User: An aspartate stands out at this site: it sits in a loop beside an alanine and a proline, an acidic spot at the edge of a patch made largely of leucines, alanines and prolines. The target is a response regulator receiver domain from Sphingomonadales, the kind of module that bacteria switch by phosphorylation. The binder is a nanobody. Residue numbers simply count along each chain as shown, not by an antibody scheme.
Target sequence: MQTFLILEDEPLIAMDLKMAFEDAGYAAVTTIDNSEAISCIEQSNIEGAILDVSLGGGETCRKTADCLSERKIPFILHTGDLDRVGESLRAIDAPVIAKPRPADDVIAALLTLLGSTKPPVETH
Starting nanobody: QVQLVESGGGLVQAGGSLRLSCAASGFTLSIGFSAWYRQAPGKEREWVAAILSKSDYTKYADSVKGRFTISRDNAKNTVYLQMNSLKPEDTAVYYCYVLAGDPYWGQGTQVTVSA
Which contacts matter at the outset?

Advisor: The aspartate is the target's Asp93. The binder's Lys54 and Ser55, both in CDR2, make backbone hydrogen bonds to it. Nearby, Phe33 in CDR1 packs on the target's Pro95, Ala109, Thr112 and Leu113, while Tyr97 in CDR3 and the framework's Trp47 and Trp105 cover the stretch from Thr112 to Glu122. All of this is modelled: the structures, and every gain, loss or null effect discussed here, are computed estimates, not measurements.

User: Start with CDR3. Tyr97 packs on the target's Thr112 and Pro120. What does Y97L do?

Advisor: The swap is predicted to be harmless, so the running best stays as it is. Leu97 still packs on Pro120 but gives up Thr112. Around it, the binder's Asp102, Pro103 and Trp105 pick up contacts with Thr123, Pro120 and Pro119. A greasy side chain probably keeps enough of the tyrosine's packing here.

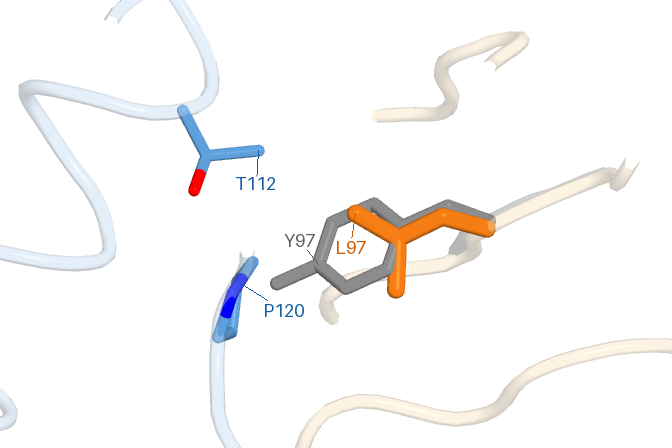
Y97L beside the target's Thr112 and Pro120, with the old side chain in gray, the new one in orange and the target's residues in blue. Here and below, any dashes link polar atoms that lie close in one sampled model; the text goes by what most predictions agree on, which may be fewer bonds.

User: Now a pair, F33L+G101L. Phe33 is the CDR1 residue on Pro95, Ala109, Thr112 and Leu113; Gly101, in CDR3, only grazes the target's Arg101. How does the variant fare?

Advisor: It is expected to reduce affinity, and neither swap is kept. The model doesn't place the new side chains reliably, so their contacts can't be read. Leucine is greasy but lacks phenylalanine's flat ring, which may matter at 33. With two swaps made together, though, the blame can't be assigned.

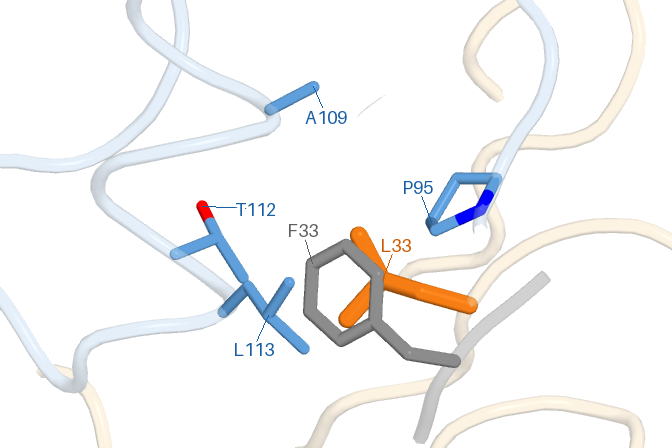
F33L beside the target's Pro95, Ala109, Thr112 and Leu113.

User: And a larger aromatic at the same place, in I31A+F33W? Ile31, also in CDR1, lightly touches the target's Ala94 and Val96.

Advisor: This variant is predicted to be harmful, and the running best is unchanged. Again the modelled position is too uncertain to show what replaces the old contacts. Tryptophan may be too big for the space phenylalanine fills, but the loss of Ile31's side chain could also contribute.

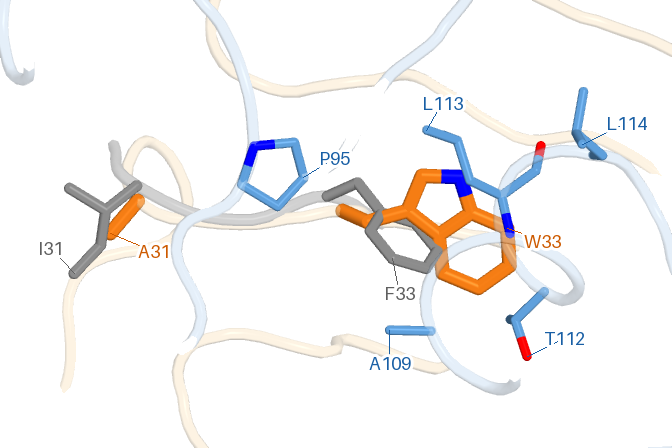
F33W, from the I31A+F33W variant, laid onto the earlier design's pose near the target's Pro95, Ala109 and Leu113.

User: Lys59 in CDR2 packs on the target's Leu114. What if it becomes greasy, as K59L?

Advisor: Affinity is expected to stay about the same, so the lysine remains. The nanobody settles into a different pose, in which Leu59 packs on the target's Ala108 instead of Leu114. One greasy contact seems to stand in for another, and the positive charge doesn't look essential here.

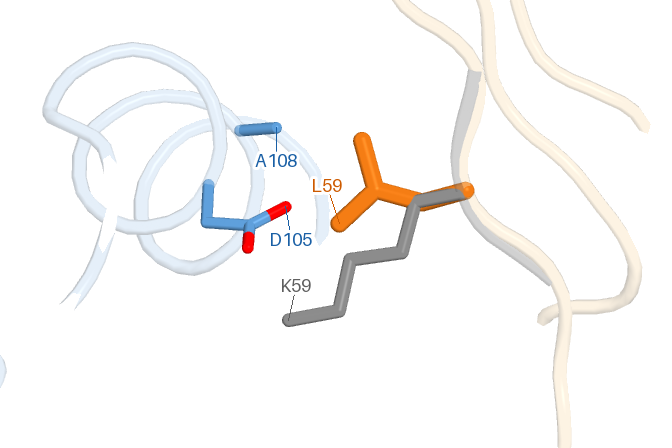
K59L near the target's Asp105 and Ala108, with the old binder laid onto the new pose.

User: Lys54 packs on Asp93 and hydrogen-bonds to it through its backbone. K54R keeps the positive charge. Does that suffice?

Advisor: Apparently not: the swap is expected to reduce affinity, and Lys54 stays. No dependable placement emerges for Arg54. Since the charge is the same, arginine's bulkier head group may be what fits less well.

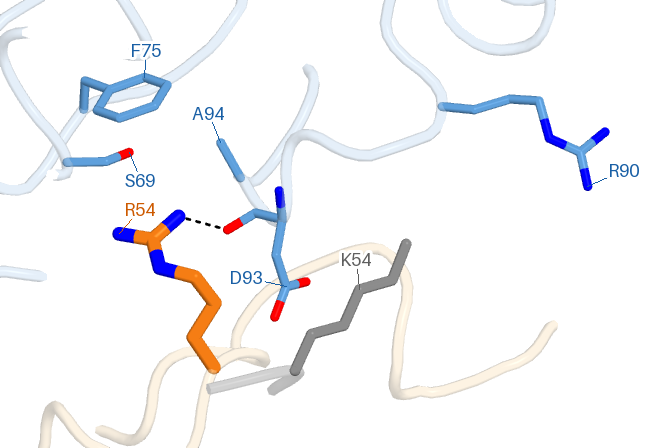
K54R near the target's Ser69, Phe75 and Asp93.

User: Tyr104, in CDR3, makes only slight contact with the target's Thr123. What about Y104R?

Advisor: The prediction is harmful, and the running best stands. The contacts explain little, because the tyrosine has so little to lose and the arginine isn't placed with confidence. A long, charged side chain may simply be unwelcome here.

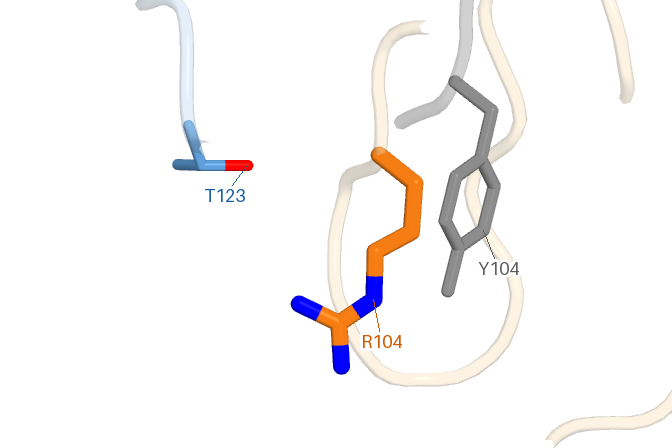
Y104R beside the target's Thr123.

User: Then take the same tyrosine to a small, uncharged side chain, Y104N.

Advisor: That one is predicted to be harmless, though not an improvement, so Tyr104 is retained. Asn104 isn't confidently placed either. Still, the comparison suggests that losing the tyrosine isn't the problem in itself; arginine's charge or length is the likelier trouble.

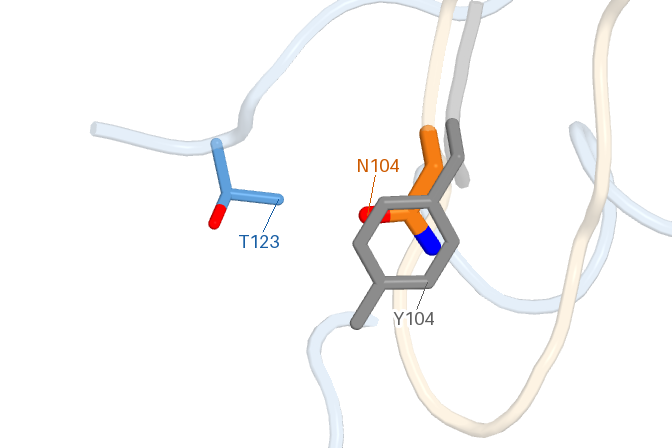
Y104N beside the target's Thr123.

User: Back to Phe33, this time alone. F33H keeps a ring but makes it smaller and more polar.

Advisor: Affinity is expected to fall, and the phenylalanine stays. The model can't settle where His33 goes. The old side chain packed on Pro95, Ala109, Thr112 and Leu113, a mostly greasy surface, so a polar ring is probably a poor substitute.

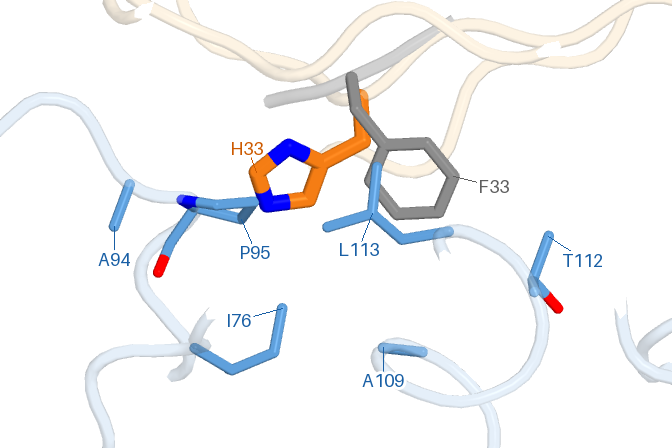
F33H laid onto the earlier design's pose, near the target's Pro95, Ala109, Thr112 and Leu113.

User: Next, L52Q+A100S. Leu52 in CDR2 packs on the target's Pro95 and Leu113; Ala100 in CDR3 has no steady contact.

Advisor: The variant is predicted to be helpful, and both swaps are carried forward. Gln52 still packs on Pro95 and Leu113, while Ser100 just brushes Val96. Elsewhere, Tyr57's side chain gains a hydrogen bond to the backbone of Leu113, and Gly101 gains a backbone-to-backbone one with Ala98. Lys54 loses its backbone bond to Asp93. The new hydrogen bonds may account for the gain, but the two swaps can't be separated.

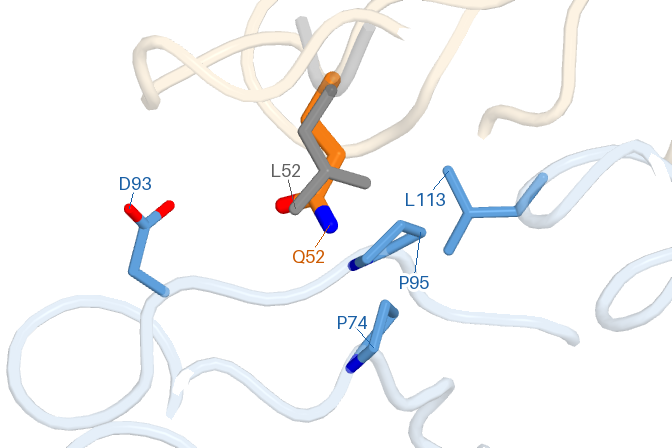
L52Q, from the L52Q+A100S variant, near the target's Asp93, Pro95 and Leu113.

User: With those two in place, Gly101 pairs backbone to backbone with the target's Val96 and Ala98. What does G101L do on its own?

Advisor: It is expected to enhance affinity, and it joins the running best. Leu101 keeps both backbone hydrogen bonds and adds packing on the target's Leu82 and Val96. Glycine has no side chain to offer, so the added greasy surface is a plausible reason. The same swap was in the harmful F33L+G101L pair, which shifts suspicion towards F33L, though the background was different then.

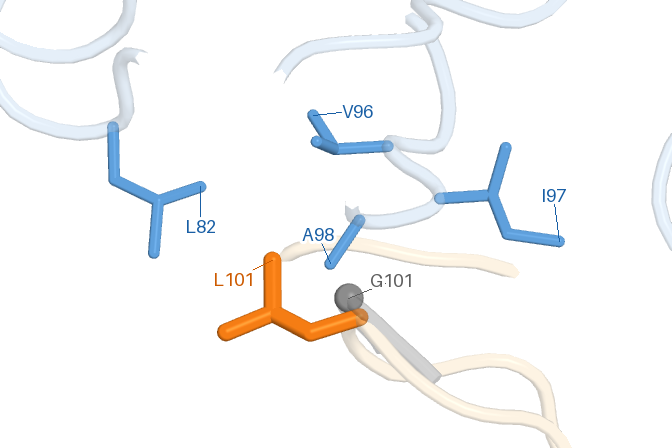
G101L near the target's Leu82, Val96 and Ala98.

User: What if Phe33 is cut right back, as F33A?

Advisor: This is predicted to be very harmful, so the phenylalanine stays. Ala33 has no confident position, and the earlier packing on Pro95, Ala109, Thr112 and Leu113 can't be counted on. Alanine is probably too small to fill the phenylalanine's place.

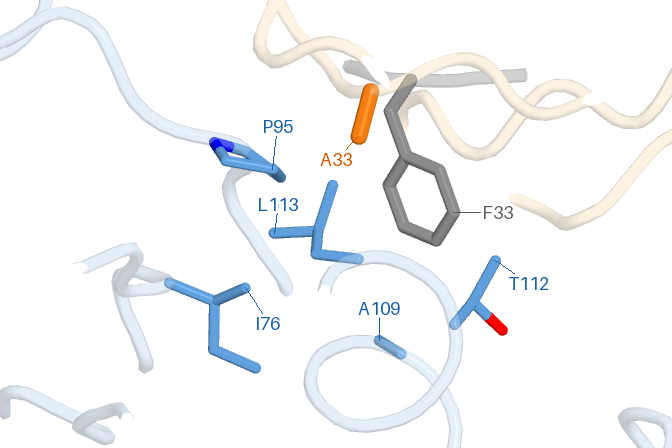
F33A near the target's Pro95, Ala109, Thr112 and Leu113.

User: Leu29, in CDR1, has no steady contact with the target. Does L29S matter?

Advisor: A great deal, by the prediction: it is expected to enhance affinity strongly, and it is carried forward. Yet Ser29 has no steady contact either, so the contacts don't explain the gain.

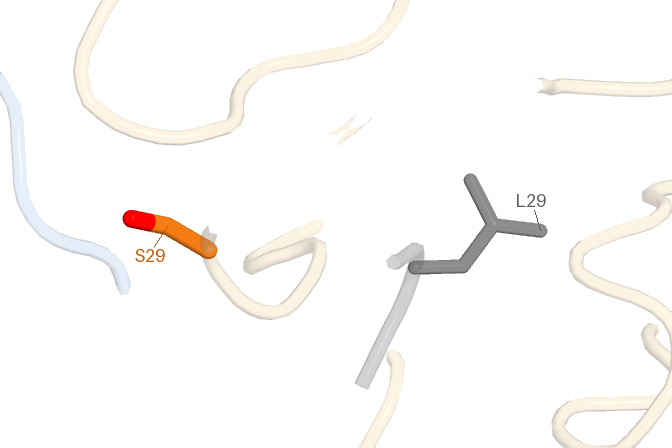
L29S, with the old binder laid onto the new pose and no target residue close enough to be drawn.

User: Lys59 now packs on Leu114 and its side chain hydrogen-bonds to that residue's backbone. How does K59R compare?

Advisor: Affinity is predicted to hold steady, and the lysine is kept. Arg59 touches Leu113 and Leu114 only lightly, without the hydrogen bond. As with K59L, the position seems tolerant.

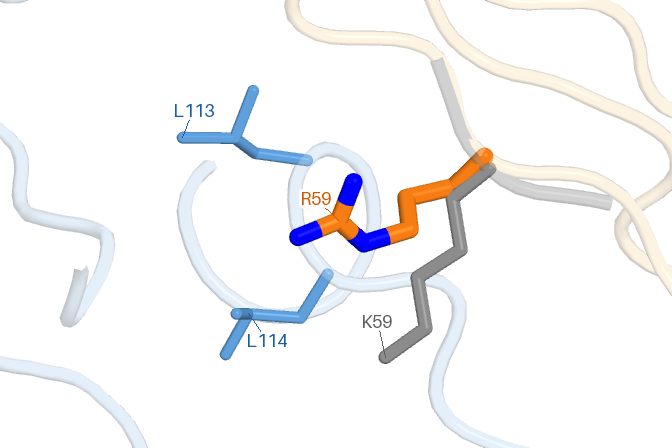
K59R beside the target's Leu113 and Leu114.

User: Ala35, at the inner end of CDR1, lightly touches Thr112. What does A35T bring?

Advisor: The swap is predicted to be helpful and enters the running best. Thr35's side chain hydrogen-bonds to the backbone of Thr112, something alanine's cannot do. The pose also shifts: Phe33 leaves Ala109, Thr112 and Leu113, keeps Pro95, and now packs on Asp93 and Ala94. Gly32 gains a backbone hydrogen bond to Asp93. The new polar contacts probably help.

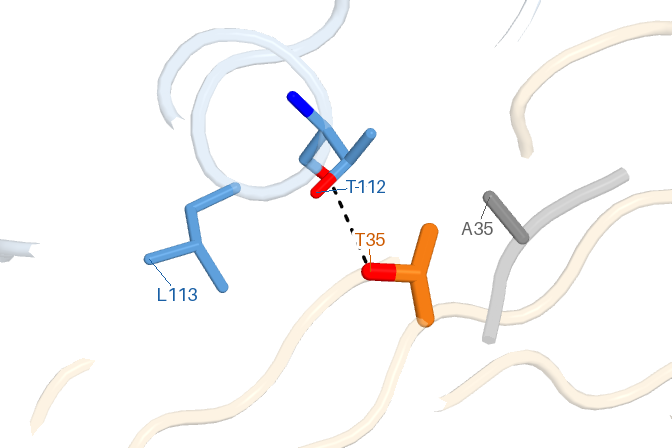
A35T beside the target's Thr112 and Leu113.

User: Now A50V+D56Q, both in CDR2. Ala50 packs on Leu113, while Asp56 packs on the target's Lys72 and forms a salt bridge with it.

Advisor: The pair is expected to reduce affinity sharply, and neither swap is kept. Val50 still packs on Leu113, but Gln56 has no steady contact, so the salt bridge is gone. The pose shifts as well: Phe33 returns to Thr112 and Leu113, and the contacts of Gly32 and Phe33 with Asp93 disappear. Losing the negative charge opposite Lys72 is a likely cost, but valine's extra bulk may share the blame.

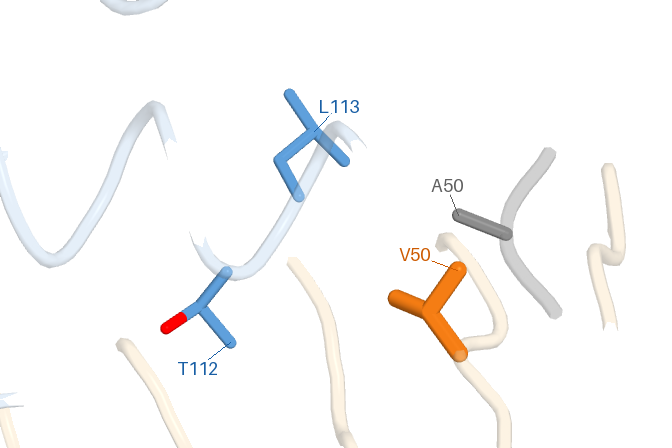
A50V, from the A50V+D56Q variant, beside the target's Thr112 and Leu113.

User: Phe33 now packs on Asp93, Ala94 and Pro95. Would a branched greasy side chain do, as in F33I?

Advisor: No, the prediction is strongly harmful, and Phe33 remains. Ile33 packs on Pro95 and Leu113. Lost along the way are Gly32's bond to Asp93, Gln52's side-chain bond to the backbone of Asp93, and Lys54's salt bridge with the target's Asp66. New contacts from Tyr37 to Pro119 and Asp102 to Arg101 don't appear to make up for them. Isoleucine is greasy but not aromatic, which may be the shortfall.

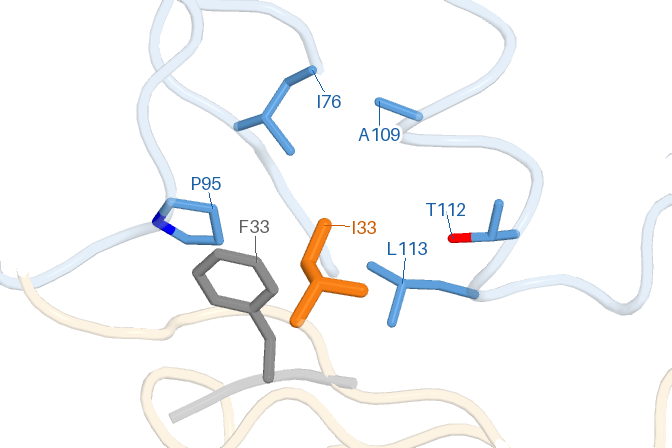
F33I near the target's Pro95 and Leu113, with the old binder laid onto the new pose.

User: And Y57W? Tyr57 in CDR2 packs on Pro74 and Leu113, and its side chain hydrogen-bonds to the backbone of Leu113.

Advisor: A large drop in affinity is expected, so the tyrosine stays. Trp57 packs on Pro74 and Leu114 but loses the hydrogen bond. The pose shifts, and although Ser30 now reaches Asp93 and Ala94, Gly32 and Phe33 lose their contacts with Asp93. Tryptophan is larger and lacks tyrosine's hydroxyl, and either difference could matter.

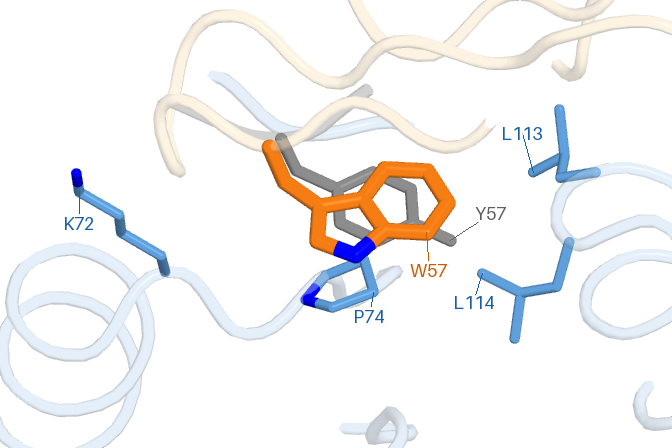
Y57W near the target's Pro74, Leu113 and Leu114.

User: Which design is best overall, then, and what does it carry?

Advisor: It is the starting nanobody with L29S, A35T, L52Q, A100S and G101L, and its predicted affinity is far better than the start's.
Best design: QVQLVESGGGLVQAGGSLRLSCAASGFTSSIGFSTWYRQAPGKEREWVAAIQSKSDYTKYADSVKGRFTISRDNAKNTVYLQMNSLKPEDTAVYYCYVLSLDPYWGQGTQVTVSA

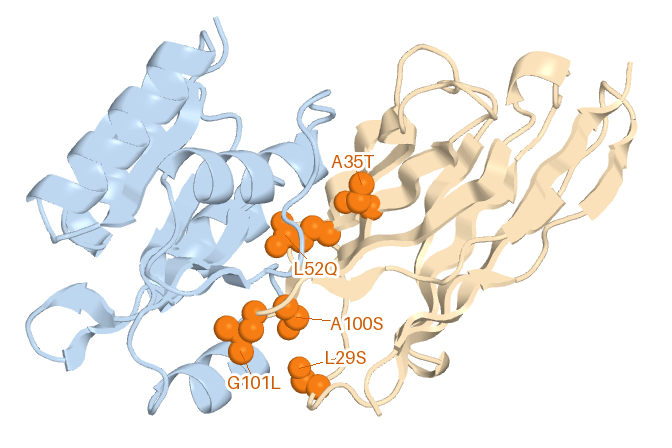
The whole complex, with the target in pale blue, the binder in pale orange and the side chains changed from the start as orange spheres.

User: So what does this target want from a binder?

Advisor: The predictions favor a phenylalanine at 33, next to the target's Asp93, Ala94 and Pro95. Alanine, histidine and isoleucine each look worse alone, and leucine and tryptophan look worse in pairs. At 57 they favor tyrosine, which packs on Pro74 and Leu113 and also hydrogen-bonds, over the larger tryptophan.

Polar and charged groups belong where they have partners. Thr35 reaches the backbone of Thr112, and Gln52 reaches the backbones of Phe75 and Asp93, though its benefit was only seen together with A100S. Lys54 pairs with Asp66, and arginine is a poor replacement in the one background tried. Asp56 pairs with Lys72 and is worth keeping, with the doubt that D56Q was only tried alongside A50V.

In CDR3, a greasy side chain at 101 suits Val96 while the backbone pairing holds. Positions 59 and 97 tolerate the changes tried, and 104 accepts asparagine but not arginine. Serine at 29 is strongly favored, for reasons the contacts don't show. Above all, avoid shrinking, enlarging or making polar the side chain at 33, and avoid giving up the contacts around Asp93 without something to replace them.